# Editing a nanobody against a peptidyl-prolyl isomerase

The target is a peptidyl-prolyl cis-trans isomerase from a Gammaproteobacteria bacterium, and the binder is a nanobody.

Target sequence: MRRLYRFDYALRNETGDVVDASEGGAPLAFIEGDGRMIPGLERALAGREAGDSFSVVVLPEDAYGAHDPALLTRLPLDHLDVDRDTIEPGSVLQFGAGDATRVVKVIQRAGDDLVVDGNHPLAGLTLRFDVTVLEARDATADELEAADEYTRSIRE

Starting nanobody: QVQLQESGGGLVQAGGSLRLSCTASGRTSSIQEMGWFRQAPGKEREFVATVDVFLGITDYADSVKGRFTISRDNAKNTVYLQMNSLKPEDTAVYYCAAKVSTRGLLLGMETYWGQGTQVTVSS

In silico complex, binder last:
Amino acid sequence: MRRLYRFDYALRNETGDVVDASEGGAPLAFIEGDGRMIPGLERALAGREAGDSFSVVVLPEDAYGAHDPALLTRLPLDHLDVDRDTIEPGSVLQFGAGDATRVVKVIQRAGDDLVVDGNHPLAGLTLRFDVTVLEARDATADELEAADEYTRSIRE
Amino acid sequence: QVQLQESGGGLVQAGGSLRLSCTASGRTSSIQEMGWFRQAPGKEREFVATVDVFLGITDYADSVKGRFTISRDNAKNTVYLQMNSLKPEDTAVYYCAAKVSTRGLLLGMETYWGQGTQVTVSS
Repeated sequence: MRRLYRFDYALRNETGDVVDASEGGAPLAFIEGDGRMIPGLERALAGREAGDSFSVVVLPEDAYGAHDPALLTRLPLDHLDVDRDTIEPGSVLQFGAGDATRVVKVIQRAGDDLVVDGNHPLAGLTLRFDVTVLEARDATADELEAADEYTRSIRE
Repeated sequence: QVQLQESGGGLVQAGGSLRLSCTASGRTSSIQEMGWFRQAPGKEREFVATVDVFLGITDYADSVKGRFTISRDNAKNTVYLQMNSLKPEDTAVYYCAAKVSTRGLLLGMETYWGQGTQVTVSS
């Protein structure tokens, strides 16, 4: 039977800094096989029950993959609709339209150009999770139908 | 590239009710979660309520359980926060939030915020 898991978490980078967490927001919930959870964490949650707490280390191949240096590019500032005075390393930019929309992170400014990184922010990282399971149960028929419909939609 | 527009804030006496709404526009197909946060002056922004867009699973801060209800209109990309039994402590700017995923994954989502709507509960 496919399980629904609801859990709290803290995600840390390799130096131990928290880079994402459920604290200050809602727990996460997913159904096994719905395609919304990284493989390393889905496997670590399998078989857990409410009240379990654990830590897990997830390598990039089981998370967001390796950092791809081909996604580092150079963009002219005068082609961007941004405030030049607010751009700094770490800024996140979106540009393009529709399905061609790109999200990049500014690495540095080089004169009238920006060096930007189009990788997922967590690409190439080993991810360290502390997890507390709040709910672990069989998914309902309605939940399974919603999960299967969602899985079909992202494959298109 | 998700834009959020809140409405429904205002002034209400303690014990009263308000209904907030938030309509999403833009690339709404990427939204995984919608919800409400609030911020009182001098305090950090705090979670209020959320709904998973696909599974319909809701969650609430302990301080509002039993009094607030989040719901979603599937046809209109709109979420509502029904706020009952309001207390002066509920006074805050309420922000709509949408969590948007790349590749449909729940971790590392980008959060988009509305501009906020003021809720003031007088004693």

The site on the target includes a strand around Leu28, the loop carrying Arg36 and Met37, nearby Tyr9, Tyr64 and Phe129, and a helix bearing Tyr150.

All structures and binding outcomes here are computed, not measured. Each candidate is compared with the template, the best design so far. Edits are always to the binder, and numbering runs sequentially along each chain.

## Gly104Trp

Problem: The backbone of Gly104 in CDR3 hydrogen-bonds to target Tyr150. How does binding shift, if at all, with Gly104Trp?

Solution: Predicted binding shifts sharply downward, and no reliable pose emerges. The loop may need glycine's small size or flexibility.

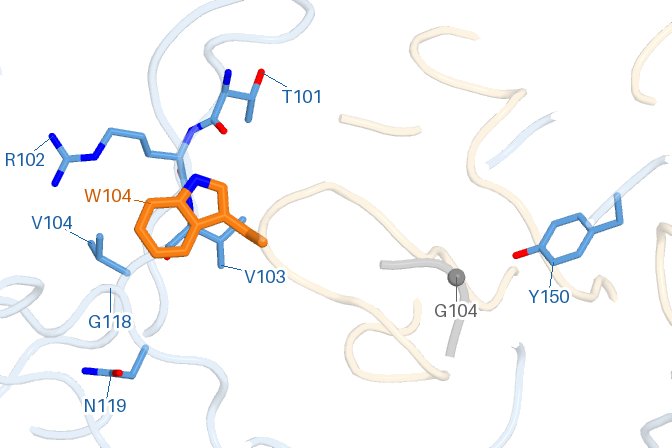
Gly104Trp overlaid on the earlier pose near target Val103 and Tyr150, with the old side chain gray, the new orange and target residues blue. Dashes in these pictures mark polar contacts in a single prediction; a bond that most other predictions lack is treated as absent in the text.

## Asp59Ser and Leu106Glu

Problem: Asp59 in CDR2 forms a salt bridge with target Arg6 and touches Pro27. Leu106 in CDR3 rests on target Leu28, Arg36 and Met37. Are Asp59Ser and Leu106Glu worth keeping?

Solution: No, predicted binding declines steeply, and the binder's placement becomes uncertain. Losing the salt bridge or putting charge against nonpolar groups could each be responsible.

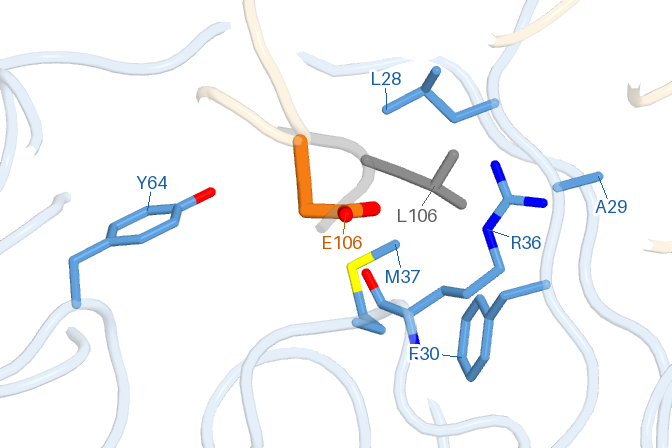
Leu106Glu near target Leu28, Arg36 and Met37.

## Leu106Met

Problem: Besides its packing, Leu106 makes a backbone-to-backbone hydrogen bond with target Arg36. Is Leu106Met likely to harm binding?

Solution: No, it is predicted to be neutral. Methionine loses target Met37 but keeps Leu28, Arg36 and the backbone bond, so a similar hydrophobic side chain seems sufficient.

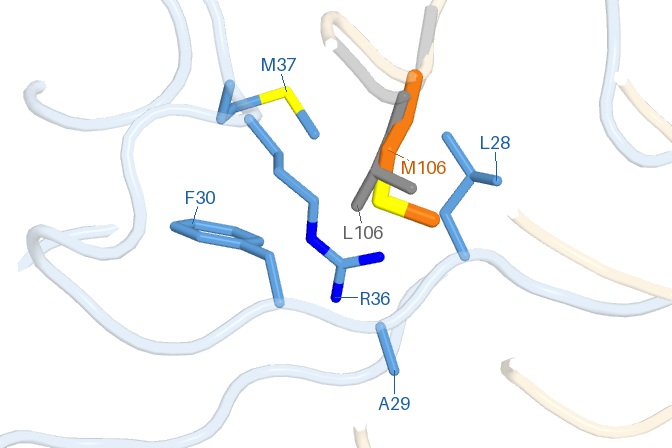
Leu106Met near target Leu28, Arg36 and Met37.

## Gln32Asn

Problem: Gln32 in CDR1 hydrogen-bonds to target Arg36 and Tyr150. Would you expect Gln32Asn to destabilise the complex?

Solution: No, modelled stability stays about the same. The shorter amide only grazes those residues, suggesting that the bonds contribute little.

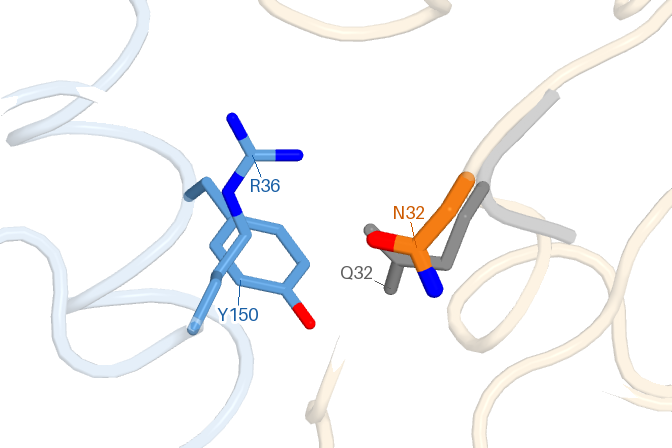
Gln32Asn near target Arg36 and Tyr150.

## Leu106Thr and Gly108Arg

Problem: Leu106 lies against target Leu28 and Met37, while the backbone of Gly108 in CDR3 bonds to target Asp20. Would Leu106Thr with Gly108Arg bind better or worse?

Solution: Far worse in the prediction, with no dependable pose. Threonine may underfill its place, or arginine may suit its surroundings poorly; the effects cannot be separated.

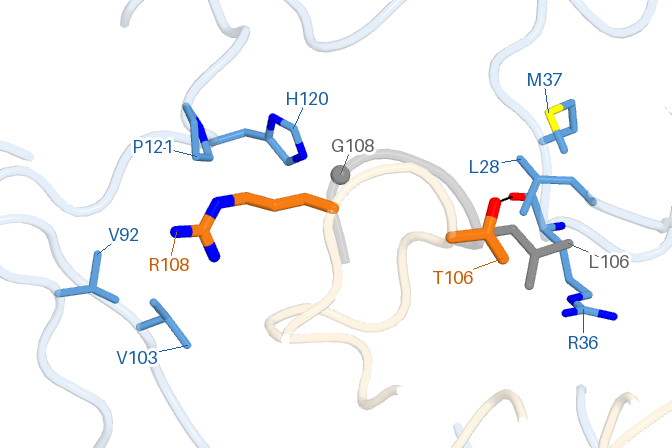
Leu106Thr and Gly108Arg near target Leu28, Met37, His120 and Pro121.

## Gly104Asp

Problem: Gly104 meets target Tyr150 through its backbone. Does Gly104Asp improve affinity?

Solution: No, predicted affinity drops. The hydrogen bond disappears, and aspartate merely brushes target Arg36, Tyr150 and Ile154. As with tryptophan, a side chain may disturb the loop's fit.

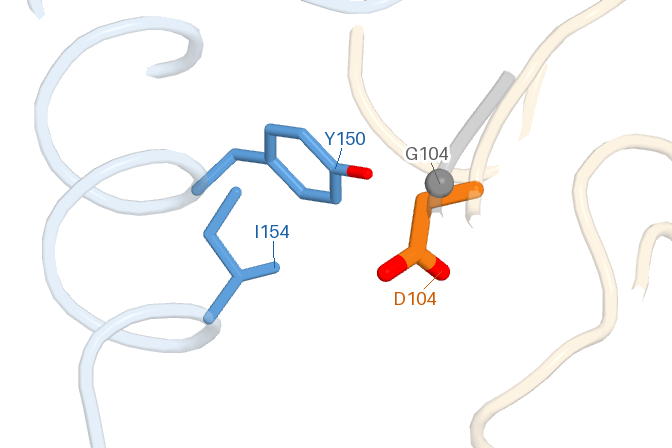
Gly104Asp near target Tyr150 and Ile154.

## Leu55Tyr

Problem: Leu55 in CDR2 sits against target Ile31 and Arg36. Which way does binding shift with Leu55Tyr?

Solution: Downward, according to the prediction, which finds no convincing pose. A rigid ring may fit less well than branched leucine.

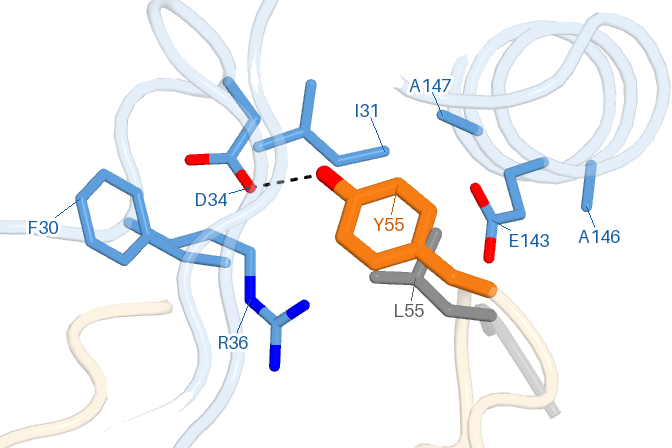
Leu55Tyr near target Ile31, Arg36 and Glu143.

## Phe54Ile and Leu105Arg

Problem: Phe54 in CDR2 touches target Tyr150, and Leu105 in CDR3 touches target Arg36 and Tyr64. Are Phe54Ile and Leu105Arg worth adopting?

Solution: Yes, predicted binding improves, and this becomes the template. Ile54 reaches target Arg36 as well as Tyr150, Arg105 keeps leucine's partners, and binder Ile57 gains target Ala29. Closer CDR2 packing may help, though this candidate isolates neither edit.

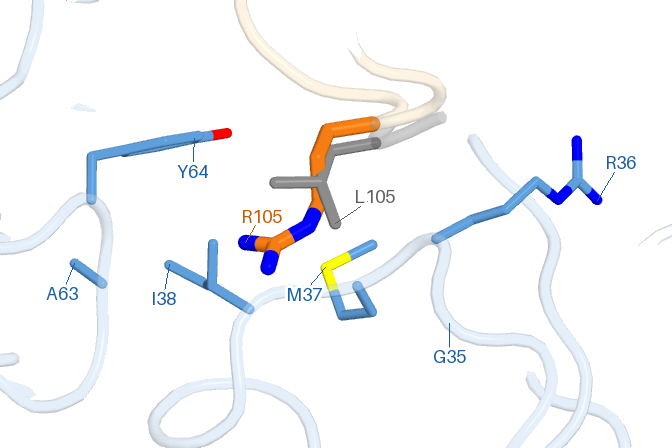
Leu105Arg near target Arg36, Ile38, Ala63 and Tyr64.

## Arg103Asp

Problem: Arg103 in CDR3 bonds to the backbone of target Gly118 and leans on His120. Is Arg103Asp likely to be harmful?

Solution: No, it is predicted to be beneficial and joins the template. Aspartate hardly reaches target Tyr64 and His120, and binder Leu107 loses target Leu28, so the contacts do not explain the gain.

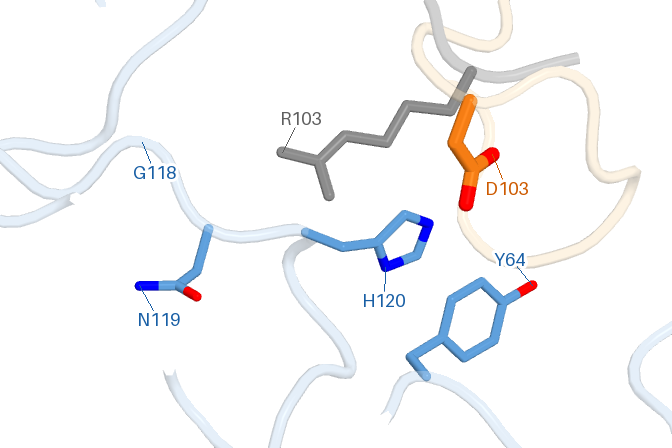
Arg103Asp near target Tyr64, Gly118 and His120.

## Leu55Phe

Problem: Leu55 now nestles among target Phe30, Ile31, Arg36 and Ala147. Would Leu55Phe destabilise the complex?

Solution: Yes, the modelled complex is less stable. The ring trades target Phe30 for Glu143, while binder Arg27 gains a bond to target Gly98. Since tyrosine also does poorly, ring shape is a likelier cause than its hydroxyl.

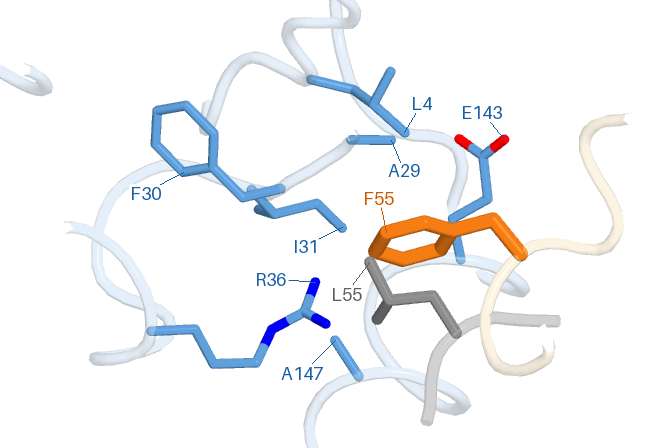
Leu55Phe near target Phe30, Ile31, Glu143 and Ala147.

## Thr102Met

Problem: Thr102 in CDR3 has no lasting contact with the target. Would Thr102Met bind better or worse?

Solution: Neither; predicted binding is about the same. Methionine reaches target Val103, apparently too peripheral a contact to matter. The template keeps threonine.

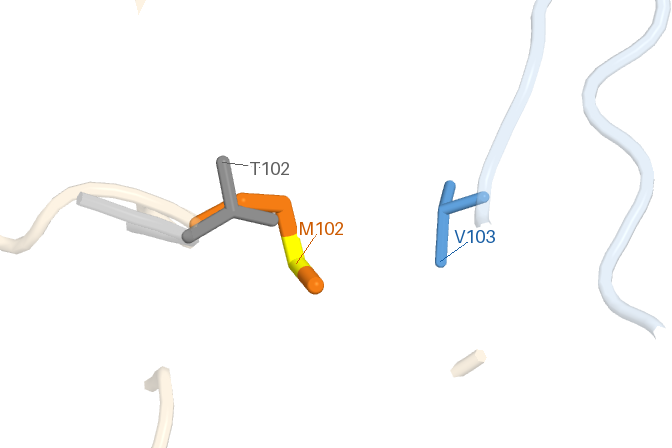
Thr102Met beside target Val103.

## Arg105Leu

Problem: Arg105 lies along target Arg36, Ile38 and Tyr64 and bonds to the Ala63 backbone. Does reverting it with Arg105Leu improve affinity?

Solution: No, computed affinity is steady, and arginine stays. Leucine touches target Arg36, Met37 and Tyr64, while binder Gly104 loses its hydrogen bond. This suggests that Phe54Ile supplied the earlier gain, although the template has since changed.

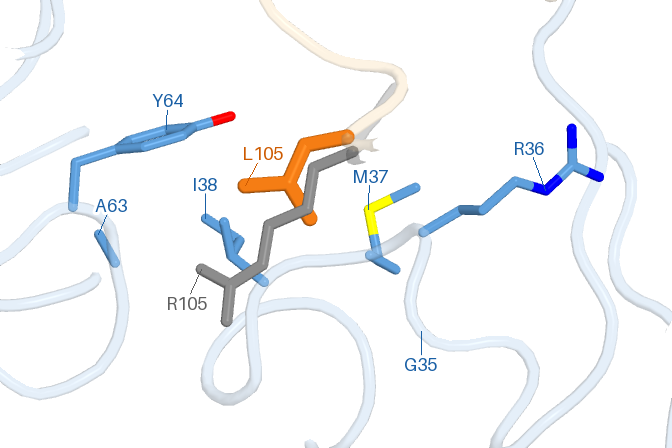
Arg105Leu near target Arg36, Met37, Ala63 and Tyr64.

## Leu107Tyr

Problem: Leu107 in CDR3 sits among target Tyr9, Met37, Ile38 and Phe129. How does binding shift with Leu107Tyr?

Solution: Predicted binding falls sharply. Tyrosine hydrogen-bonds to target Ile38 and Tyr64 but loses Tyr9 and Phe129, and binder Gly104 loses its bond. Polar contacts probably cannot replace a snug hydrophobic fit.

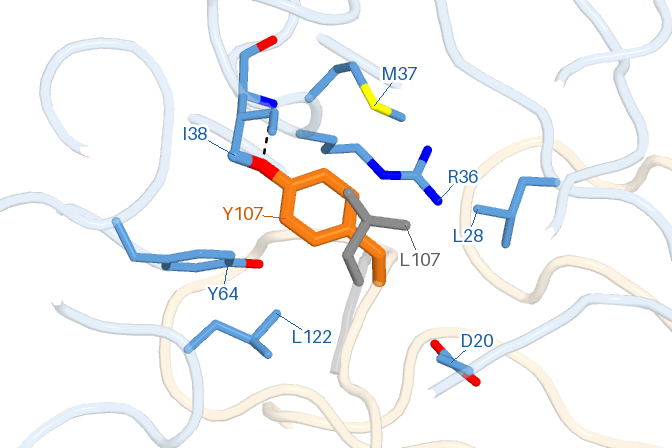
Leu107Tyr near target Met37, Ile38 and Tyr64.

## Leu107Arg and Glu110Ser

Problem: Leu107 occupies that hydrophobic pocket, whereas Glu110 in CDR3 makes no persistent target contact. Are Leu107Arg and Glu110Ser worth keeping?

Solution: No, modelled binding declines greatly. Arg107 bonds to target Tyr64 but loses Tyr9 and Met37, binder Arg105 loses its bond to target Ala63, and Ser110 stays unengaged. Charge in the pocket is the likelier cause, though it is not tested alone.

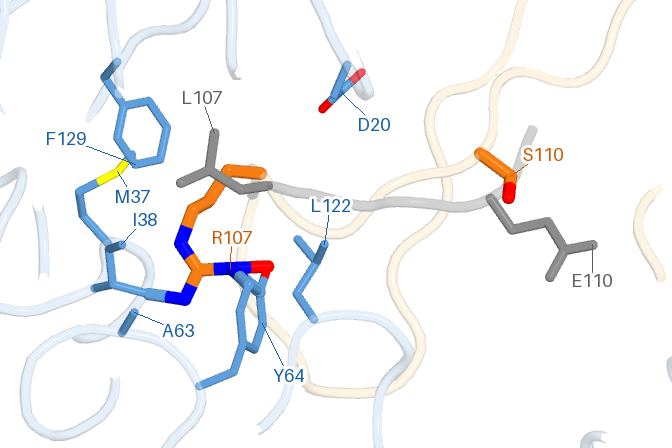
Leu107Arg and Glu110Ser, with target Met37, Tyr64 and Phe129.

## Gln32Val and Leu55Pro

Problem: Gln32 bonds to target Arg36 and Tyr150, and Leu55 contacts target Phe30, Ile31, Arg36 and Ala147. Are Gln32Val and Leu55Pro likely to harm binding?

Solution: Yes, they are predicted to be very harmful. Val32 only skims target Tyr150, and Pro55 touches target Leu4, Ala29, Ile31 and Glu143. Binder Asp52 loses its salt bridge and Gly104 its hydrogen bond. Proline may reshape CDR2, but valine could share the blame.

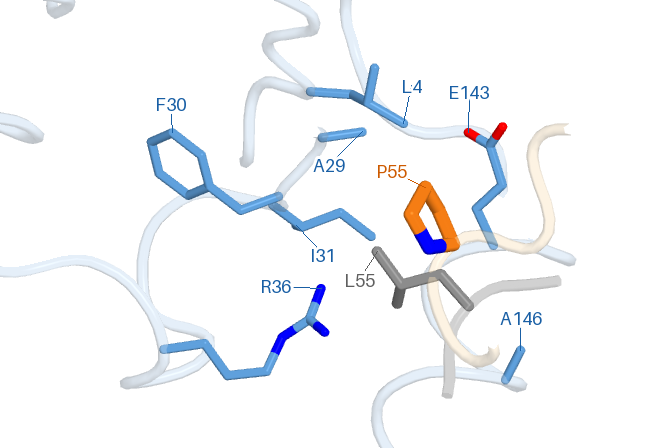
Leu55Pro near target Leu4, Ala29, Ile31 and Glu143.

## Asp52Tyr and Gly108Ser

Problem: Asp52 in CDR2 forms a salt bridge with target Arg36, and Gly108 bonds to target Asp20. Would Asp52Tyr with Gly108Ser destabilise the complex?

Solution: No, predicted stability holds, and the template is unchanged. Tyr52 lies against target Arg6 and Pro27 through Ala29, bonding to the Pro27 backbone. Ser108 keeps the Asp20 bond and adds target Leu122. These contacts may offset the lost salt bridge.

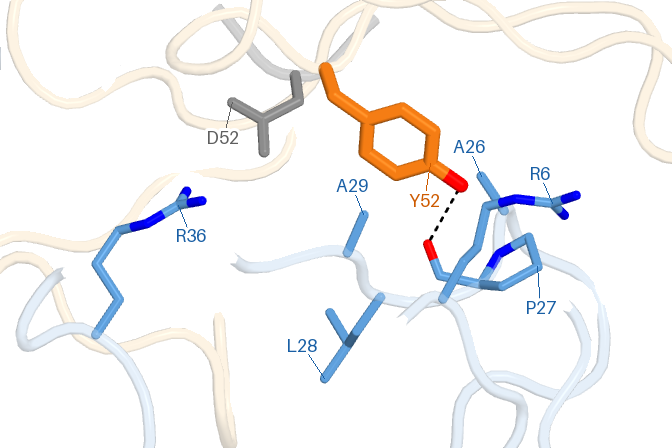
Asp52Tyr near target Arg6, Pro27, Leu28 and Arg36.

## Arg27Asn and Ser29Lys

Problem: In CDR1, Arg27 grazes target Gly98, Asp99 and Thr101, and Ser29 has no regular partner. Would Arg27Asn with Ser29Lys bind better or worse?

Solution: About the same in the prediction, so neither is carried forward. Asn27 brushes target Gln94 and Lys29 finds no steady contact, suggesting that this edge contributes little.

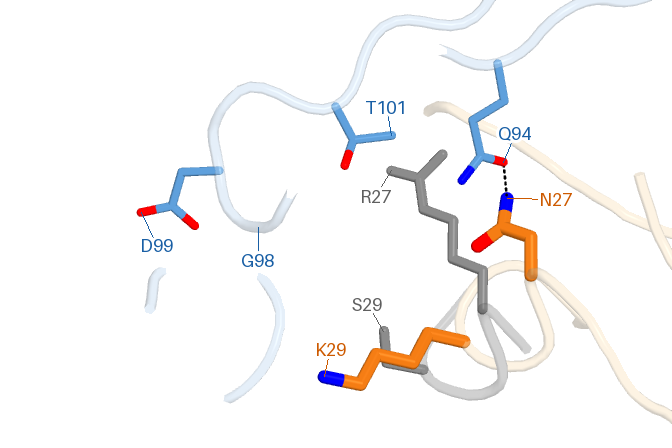
Arg27Asn and Ser29Lys near target Gln94, Gly98, Asp99 and Thr101.

## Gly108Tyr

Problem: Gly108 offers only its backbone bond to target Asp20. Does Gly108Tyr improve affinity?

Solution: Yes, predicted affinity improves, and the edit is kept. Tyrosine preserves the bond and covers target Val19, His120, Pro121 and Leu122, although binder Arg105 loses target Tyr64. The ring probably buries a largely nonpolar patch that glycine leaves open.

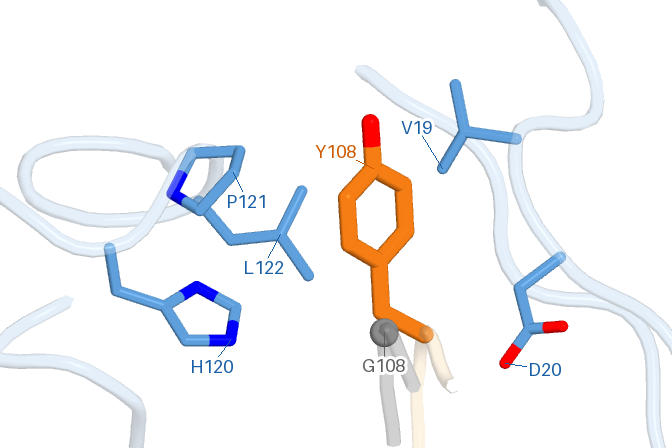
Gly108Tyr near target Val19, Asp20, His120, Pro121 and Leu122.

## The resulting design

The best design combines Phe54Ile, Arg103Asp, Leu105Arg and Gly108Tyr. It is predicted to bind far better than the starting nanobody, with a confidently modelled interface.

Final sequence: QVQLQESGGGLVQAGGSLRLSCTASGRTSSIQEMGWFRQAPGKEREFVATVDVILGITDYADSVKGRFTISRDNAKNTVYLQMNSLKPEDTAVYYCAAKVSTDGRLLYMETYWGQGTQVTVSS

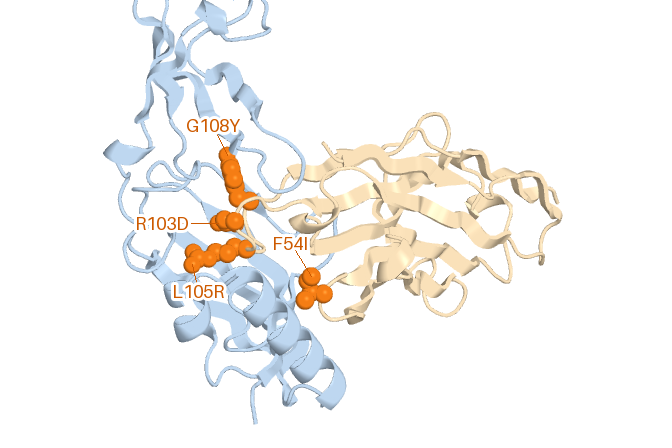
The final complex, with the target pale blue, the binder pale orange and the changed side chains as orange spheres.

## What this target wants

The predictions favor a hydrophobic CDR3 core: leucine at binder position 107 against target Tyr9, Met37, Ile38 and Phe129, leucine or methionine at 106, and tyrosine at 108 over target Pro121 and Leu122. They prefer glycine at 104 and, for unclear reasons, aspartate over arginine at 103. Position 105 accepts arginine or leucine.

In CDR2, they favor leucine at 55 and probably isoleucine at 54, both beside target Arg36. Binder Asp52 and Asp59 pair with target Arg36 and Arg6, though the Asp52 bridge appears replaceable. Binder positions 27, 29 and 102 seem tolerant, and 32 accepts asparagine.

The predictions argue against added side chains at 104, aromatic rings at 55 and tyrosine at 107. With less certainty, because these edits come in pairs, they also disfavor proline at 55, polar residues at 106 and arginine at 107.